# Fitting a helical minibinder to a DUF1795 protein

How can a small protein cover a surface where nonpolar side chains, exposed backbone and charged groups lie side by side? The target, a DUF1795 domain-containing protein, poses this problem with a site made of a helix, two strands and nearby loops.

Target sequence: MEPPVVPRDRLDGWTLVAEATERPFEAGPVSVTAGTARYERETPPPRPFLFASRLRVSPETGPNPALTRLVESRASEGFRDRLAERDITDLARRDERRIDVDDPDASRATLTVSHGRCEVDGERVSVEALLAVWEAGEYLLAGGAYPSGDDFEATRREVLSLVRGVRPPDDDAVER

Starting binder, 64 residues: MSPSEARRARDAEEARDYIELLGIFYDIIVNEAGEYSEANLEFLRRIYRRASRDYAALLRRMAQ

Here is the predicted structure of the unmutated complex.
Amino acid sequence: MEPPVVPRDRLDGWTLVAEATERPFEAGPVSVTAGTARYERETPPPRPFLFASRLRVSPETGPNPALTRLVESRASEGFRDRLAERDITDLARRDERRIDVDDPDASRATLTVSHGRCEVDGERVSVEALLAVWEAGEYLLAGGAYPSGDDFEATRREVLSLVRGVRPPDDDAVER
Amino acid sequence: MSPSEARRARDAEEARDYIELLGIFYDIIVNEAGEYSEANLEFLRRIYRRASRDYAALLRRMAQ
Repeated sequence: MEPPVVPRDRLDGWTLVAEATERPFEAGPVSVTAGTARYERETPPPRPFLFASRLRVSPETGPNPALTRLVESRASEGFRDRLAERDITDLARRDERRIDVDDPDASRATLTVSHGRCEVDGERVSVEALLAVWEAGEYLLAGGAYPSGDDFEATRREVLSLVRGVRPPDDDAVER
Repeated sequence: MSPSEARRARDAEEARDYIELLGIFYDIIVNEAGEYSEANLEFLRRIYRRASRDYAALLRRMAQ
């Protein structure tokens, strides 16, 4: 499953570290398949990271409010688990709001902002984590985490700009 | 961990997925029905009934 597109012109200083197809949810007649791309910023640890996922729900019905709730709930749990794998703990939700994304065909995104901590070389470092969920004919997820430091606001704007730029892959019907 | 302990852990994780799906769908069907088309509600009810049966079967297997 092809992952969503992250704007190349905003990815200076970021490295694509993985692409994967996963099945993050399965219960009886309902399953979710995800195509995910993961990026890391080229800095010393702790490295900011970013991911973008495109989700297909079976049975195929298109997006609807019930499936949106399920996707949002599972995305939040999955993201928390991904953060824990990177030793980011003590997560506390700070904010939840609706934001616009760059894709003109997309719904507004539900953005969750969380704060946590990770340990680097025996020191605890504050971390901010972002998770956005929206629809553009299918479900899209984008999110990341970064240290809360002196350039915290600049890093937040950078990660949020990348998140807002995520869109479904183009159909390869025409190359001109 | 023994093979039977691993199986029980996987069953518990599967049950958690069912509980989440059934809880969300039940809340919509019972408390928010007026906000959805009849076609959407019938879809949700069909999925809910199927998942309920599958969950009951899982619980029965776990009790053996």

All structures and binding outcomes here are a computational model's predictions, not observations.

The binder's first helix meets the target's strands and turn at Phe25 to Val30, and its helix around Arg69, Leu70 and Arg74. The binder's second helix reaches target Pro29, Thr61 and Ala66. All changes are in the binder, and each mutant is compared with the parent, the best design so far.

## Mutant 1

What follows from changing isoleucine 24 to valine and aspartate 27 to phenylalanine?

Result: The mutant is less likely to bind, by the model, and the parent stays. In the parent's first helix, Ile24 rests against target Arg69 and Leu70, while Asp27 forms a salt bridge with that arginine. The mutant cannot be placed reliably, but shorter reach and lost charge could both contribute.

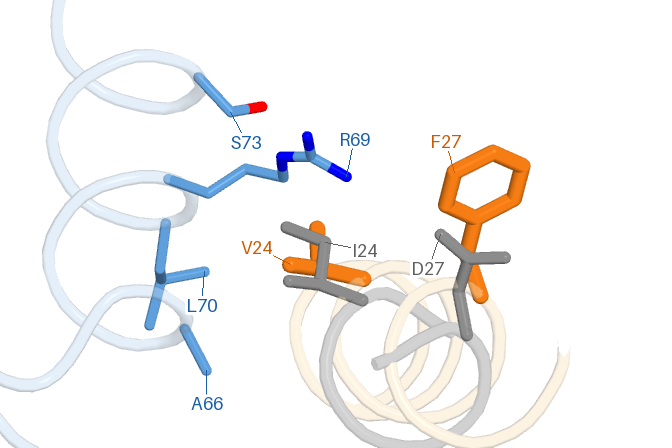
Isoleucine 24 to valine and aspartate 27 to phenylalanine, with old side chains gray, new ones orange, and target Ala66, Arg69, Leu70 and Ser73 blue. Here and below, any dashes link polar atoms that lie close in one sampled model; a bond that most other predictions lack is treated as absent in the text.

## Mutant 2

What about tyrosine 18 to phenylalanine with glutamate 32 to arginine?

Result: Binding is about as likely as before, by the model, so the parent stays. Binder Phe18 still touches target Ala27 and Gly28 but lacks tyrosine's hydrogen bond to the Gly28 backbone. Binder Arg32 replaces a salt bridge to target Arg69 with a like charge nearby. Either both changes are tolerated or their effects cancel.

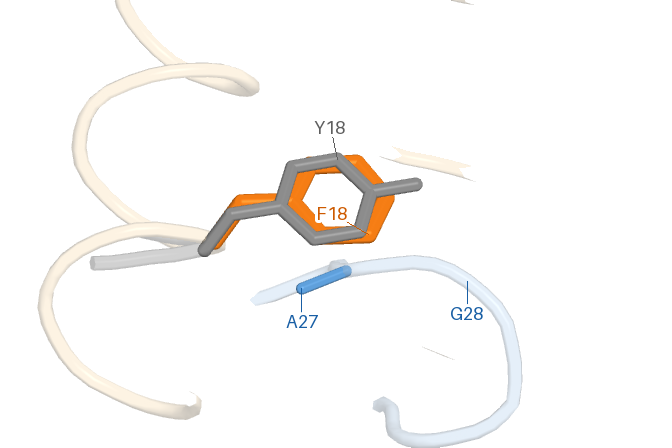
Tyrosine 18 to phenylalanine, beside target Ala27 and Gly28.

## Mutant 3

How does tyrosine 18 to phenylalanine fare with asparagine 40 to tyrosine?

Result: The model makes this mutant more likely to bind, and it becomes the parent. On the binder's second helix, Asn40 has no lasting contact, whereas Tyr40 lies against target Asn64 and Pro65 and hydrogen-bonds to Asn64 and the Ala66 backbone. This plausibly explains the gain, though neither change is tested alone.

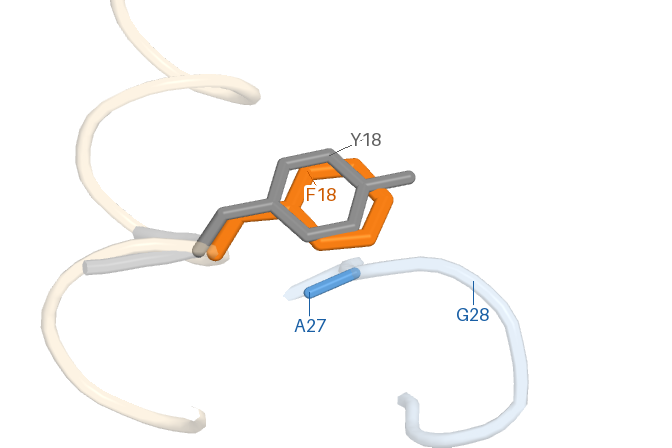
Tyrosine 18 to phenylalanine, with target Ala27 and Gly28.

## Mutant 4

What happens on changing glutamate 32 to arginine and alanine 57 to glutamate?

Result: Binding is far less likely, by the model, and the parent stays. The binder loses the salt bridge from Glu32 to target Arg69, while its Ala57 has no regular partner to lose. No dependable complex emerges, and since mutant 2 tolerates Arg32, the contacts do not explain so large a drop.

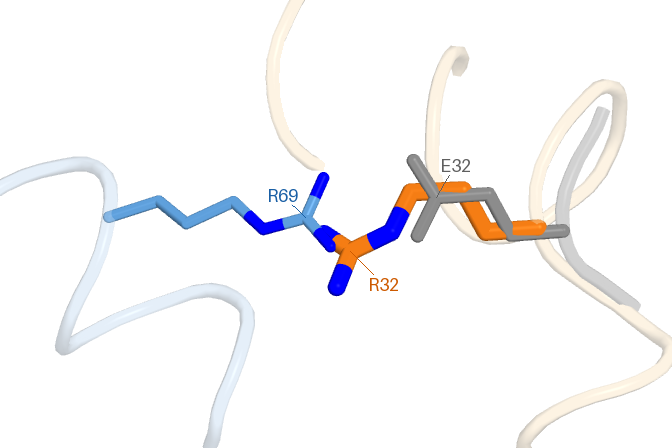
Glutamate 32 to arginine near target Arg69, overlaid on the parent's pose.

## Mutant 5

What comes of isoleucine 28 to asparagine, tyrosine 36 to phenylalanine and alanine 51 to tyrosine?

Result: The model finds the mutant much less likely to bind, so it is set aside. The parent's Ile28 touches target Ala66 and Arg69, its loop residue Tyr36 meets target Pro65, and its Ala51 meets target Pro29. The new arrangement is uncertain; polarity at 28 or bulk at 51 may spoil the fit.

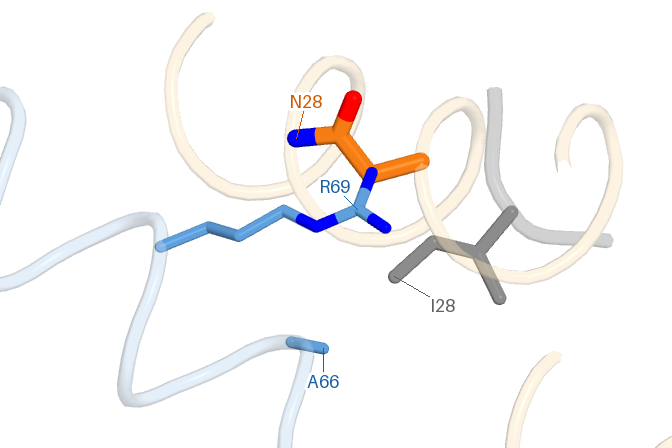
Isoleucine 28 to asparagine near target Ala66 and Arg69, overlaid on the parent's pose.

## Mutant 6

How do aspartate 27 to glutamate and glutamate 32 to proline compare with the parent?

Result: The parent stays, as binding is far less likely by the model. Both original acids pair with target Arg69. Glutamate keeps the charge at 27, but proline removes it at 32 and may distort the helix. No trustworthy structure is available to check this.

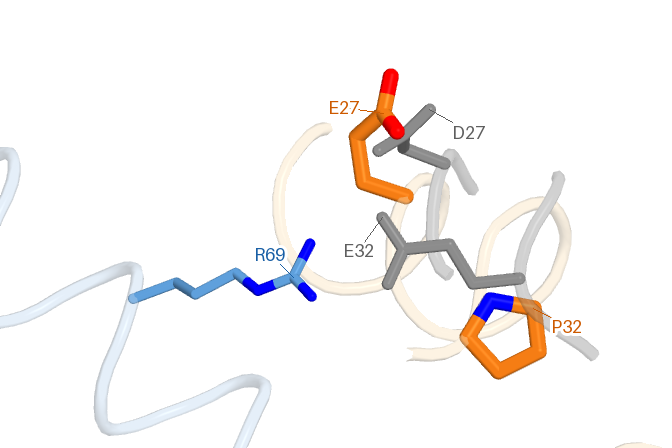
Aspartate 27 to glutamate and glutamate 32 to proline near target Arg69, overlaid on the parent's pose.

## Mutant 7

What is the effect of phenylalanine 18 to isoleucine with aspartate 54 to leucine?

Result: By the model, this mutant is far less likely to bind, and neither change is kept. The parent's Phe18 and Asp54 both touch target Gly28. A flat ring may cover this glycine better than branched isoleucine does, but the mutant's placement is unresolved and either change could be responsible.

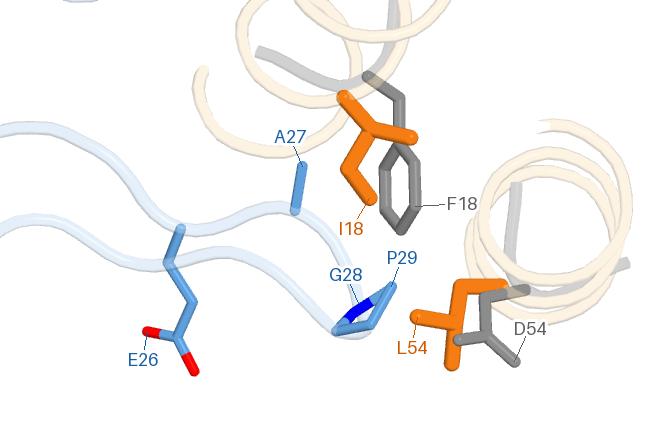
Phenylalanine 18 to isoleucine and aspartate 54 to leucine near target Glu26 to Pro29, overlaid on the parent's pose.

## Mutant 8

What follows from glutamate 14 to arginine, phenylalanine 18 to tyrosine and glycine 23 to alanine?

Result: Binding is more likely, by the model, and all three changes carry forward. Binder Glu14 only grazes the like-charged target Glu26, whereas Arg14 lies against it and hydrogen-bonds to its backbone. Binder Tyr18 regains its bond to target Gly28. Binder Ala23 makes no lasting contact but may steady the helix. Their contributions cannot be separated.

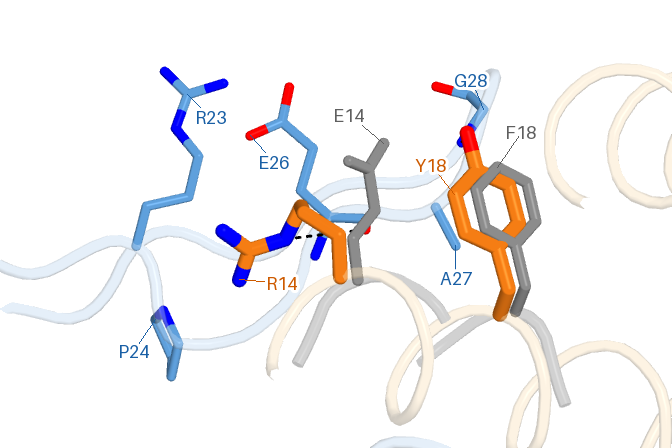
Phenylalanine 18 to tyrosine and glutamate 14 to arginine, near target Glu26, Ala27 and Gly28.

## Mutant 9

What about phenylalanine 25 to leucine with tyrosine 40 to glutamine?

Result: The model rates binding far less likely, and the parent stays. Binder Leu25 preserves contact with target Ala66. Binder Gln40, however, merely brushes target Pro63, giving up tyrosine's packing and hydrogen bonds around the start of the target helix. That loss is the likelier cause.

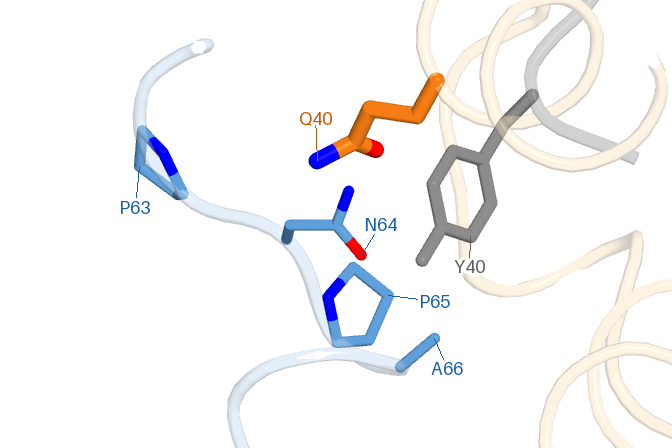
Tyrosine 40 to glutamine, beside target Pro63 to Ala66.

## Mutant 10

How does isoleucine 28 to lysine fare with glutamate 32 to arginine?

Result: This mutant is much less likely to bind, by the model, and is dropped. A nonpolar contact and a salt bridge at target Arg69 give way to positive side chains. Repulsion is a reasonable inference, although the model settles on no clear arrangement.

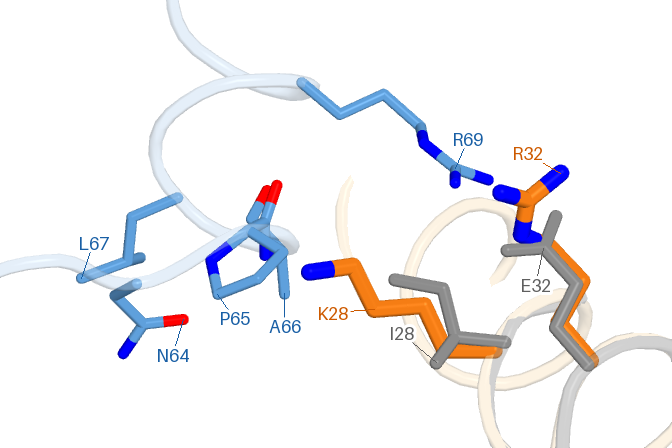
Isoleucine 28 to lysine and glutamate 32 to arginine near target Ala66 and Arg69, overlaid on the parent's pose.

## Mutant 11

What happens with glutamate 20 to leucine and leucine 21 to glutamine?

Result: Binding becomes far less likely, by the model, so the parent stays. Binder Glu20 hydrogen-bonds to target Ser73 and pairs with target Arg74, while binder Leu21 sits against target Phe25, Ala27 and Val30. The mutant has no reliable placement. Polar glutamine may suit that nonpolar patch poorly, but this pair cannot distinguish the two losses.

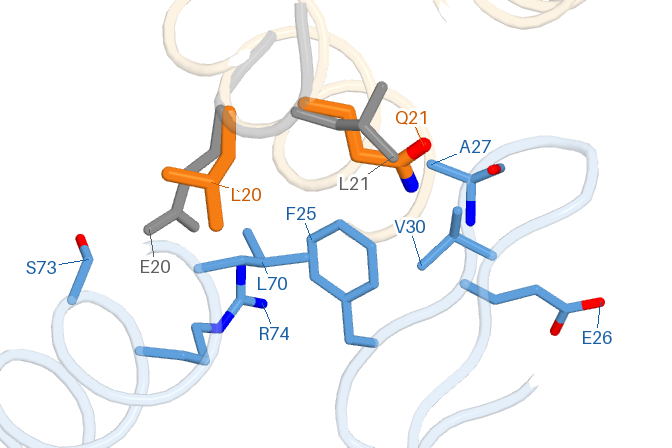
Glutamate 20 to leucine and leucine 21 to glutamine near target Phe25, Val30, Leu70 and Arg74, overlaid on the parent's pose.

## Mutant 12

What comes of isoleucine 24 to tryptophan and tyrosine 40 to arginine?

Result: The model judges the mutant far less likely to bind, and the parent stays. The binder shifts, with Trp24 meeting target Val30, Thr61 and nearby residues instead of Arg69 and Leu70. Binder Arg40 bonds to the backbone of target Glu60, abandoning tyrosine's contacts. Bulk at 24, the loss of Tyr40, or both may drive the shift.

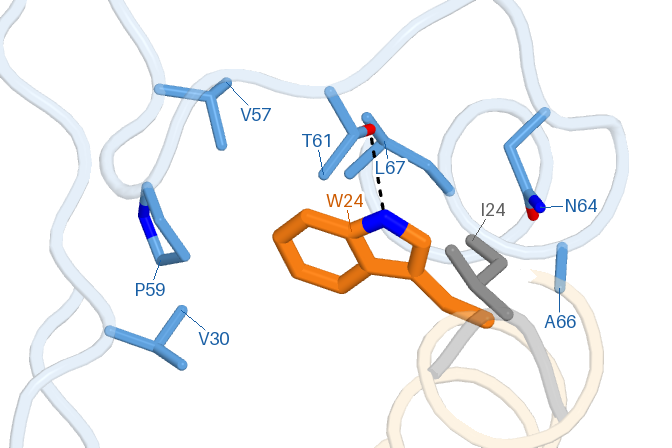
Isoleucine 24 to tryptophan near target Val30, Val57, Thr61, Asn64 and Leu67, with the parent overlaid on the new pose.

## Mutant 13

What happens with glutamate 20 to leucine and arginine 50 to alanine?

Result: The mutant is more likely to bind, by the model, and becomes the parent. Binder Leu20 lies against target Leu70, Ser73 and Arg74. It gives up a hydrogen bond and a salt bridge, but removing a negative charge near target Glu77 may compensate. Binder Ala50 still touches target Pro29. In hindsight, Gln21 is the likelier problem in mutant 11.

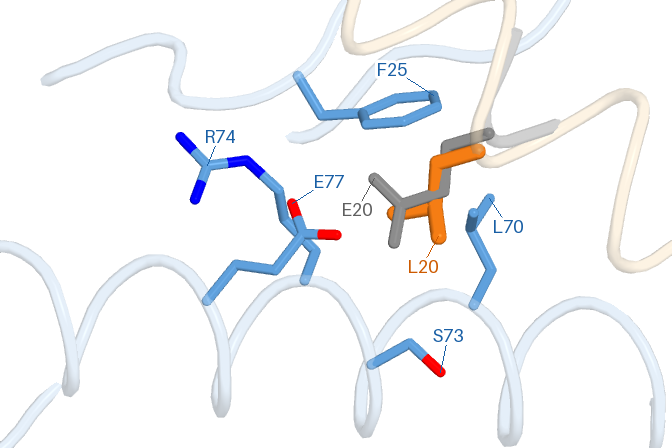
Glutamate 20 to leucine, among target Leu70, Ser73, Arg74 and Glu77.

## Mutant 14

What is the effect of tyrosine 18 to phenylalanine with tyrosine 40 to phenylalanine?

Result: By the model, binding is far less likely, and the parent stays. The binder loses the hydroxyls that can bond to target Gly28 from position 18, and to target Asn64 and Ala66 from position 40. Its placement is uncertain, but mutants 2 and 3 tolerate Phe18, which points to the hydroxyl at 40.

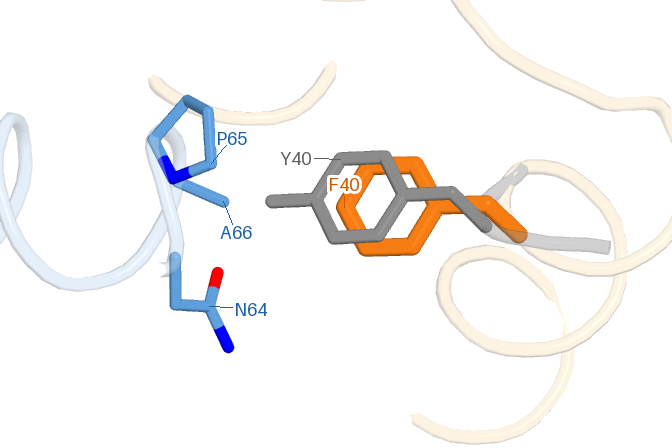
Tyrosine 40 to phenylalanine near target Asn64, Pro65 and Ala66, overlaid on the parent's pose.

## Mutant 15

How do tyrosine 18 to isoleucine and leucine 20 to histidine fare?

Result: Together they make binding much less likely, by the model, and neither is kept. Binder Ile18 loses steady contact with target Ala27 and Gly28. Binder His20 hydrogen-bonds to target Glu77 but forfeits leucine's packing. Together with mutant 7, this suggests that position 18 needs a ring, though neither mutant isolates it.

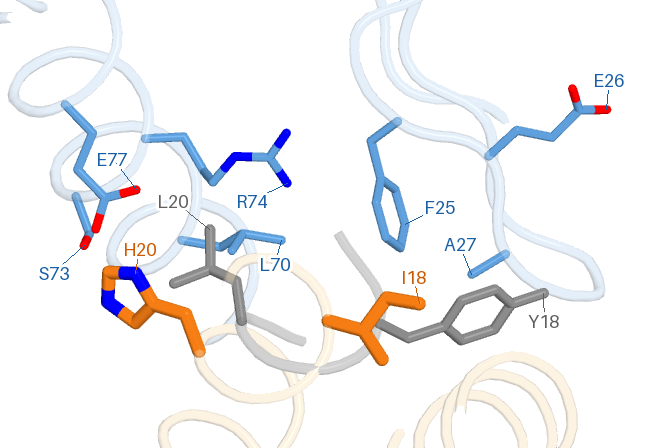
Leucine 20 to histidine and tyrosine 18 to isoleucine, near target Ala27, Leu70, Arg74 and Glu77.

## Mutant 16

What follows from tyrosine 18 to phenylalanine and isoleucine 19 to arginine?

Result: The model finds this mutant more likely to bind, making it the parent. Binder Phe18 stays against target Ala27 and Gly28 without the hydrogen bond, and position 19 has no lasting contact before or after. The contacts do not explain the gain; arginine may simply suit an exposed position.

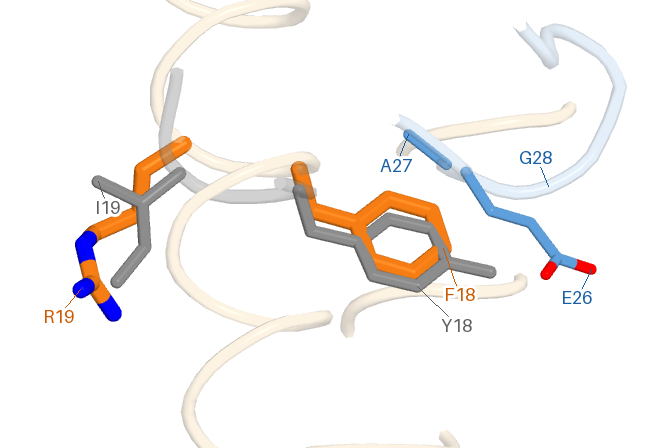
Tyrosine 18 to phenylalanine and isoleucine 19 to arginine, with target Glu26, Ala27 and Gly28.

## Mutant 17

What about leucine 21 to tyrosine with phenylalanine 43 to glutamine?

Result: Binding is far less likely, by the model, and the parent stays. Tyrosine may be too large for leucine's place against target Phe25, Ala27 and Val30, while glutamine removes the ring that meets target Thr61. Without a dependable structure, both remain possible causes.

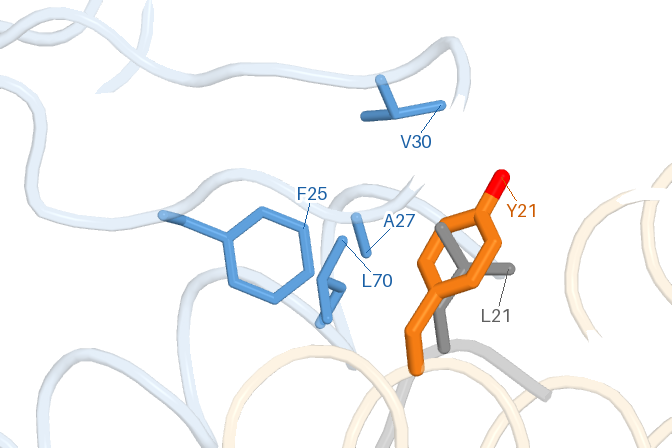
Leucine 21 to tyrosine near target Phe25, Ala27, Val30 and Leu70, overlaid on the parent's pose.

## What does this target want from a binder?

Mutant 16 is the best overall. By the model, it is far more likely to bind than the start, and its interface is predicted with confidence. It differs by Arg14, Phe18, Arg19, Leu20, Ala23, Tyr40 and Ala50.

Final sequence: MSPSEARRARDAERARDFRLLLAIFYDIIVNEAGEYSEAYLEFLRRIYRAASRDYAALLRRMAQ

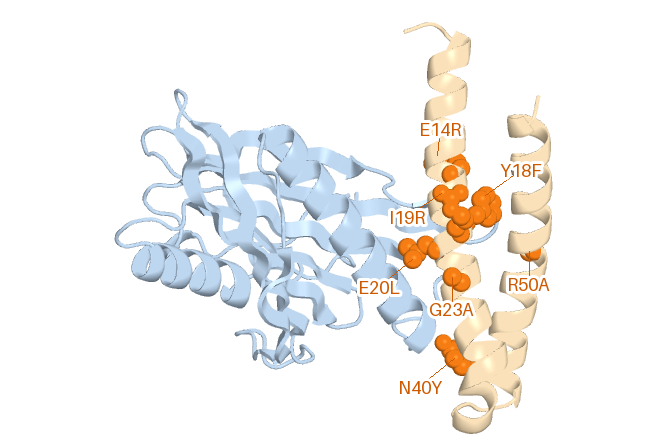
The final complex, with the target pale blue, the binder pale orange and side chains that differ from the start as orange spheres.

Because every mutant combines changes, each preference is an inference. The predictions favor a binder with medium-sized nonpolar side chains at the centre: Leu21 against the target's strands, and Leu20, Ile24 and Ile28 along its helix. They also favor an aromatic ring at binder position 18, hydroxyl optional, and tyrosine at 40, where ring and hydroxyl both appear to matter. At the edges, the favored design pairs binder Arg14 with target Glu26, and binder Asp27 and Glu32 with target Arg69, although one mutant tolerates losing Glu32.

The predictions argue against polar or bulky residues at binder position 21, resizing Ile24, polar or positive residues at 28, proline at 32, isoleucine at 18 and replacing Tyr40.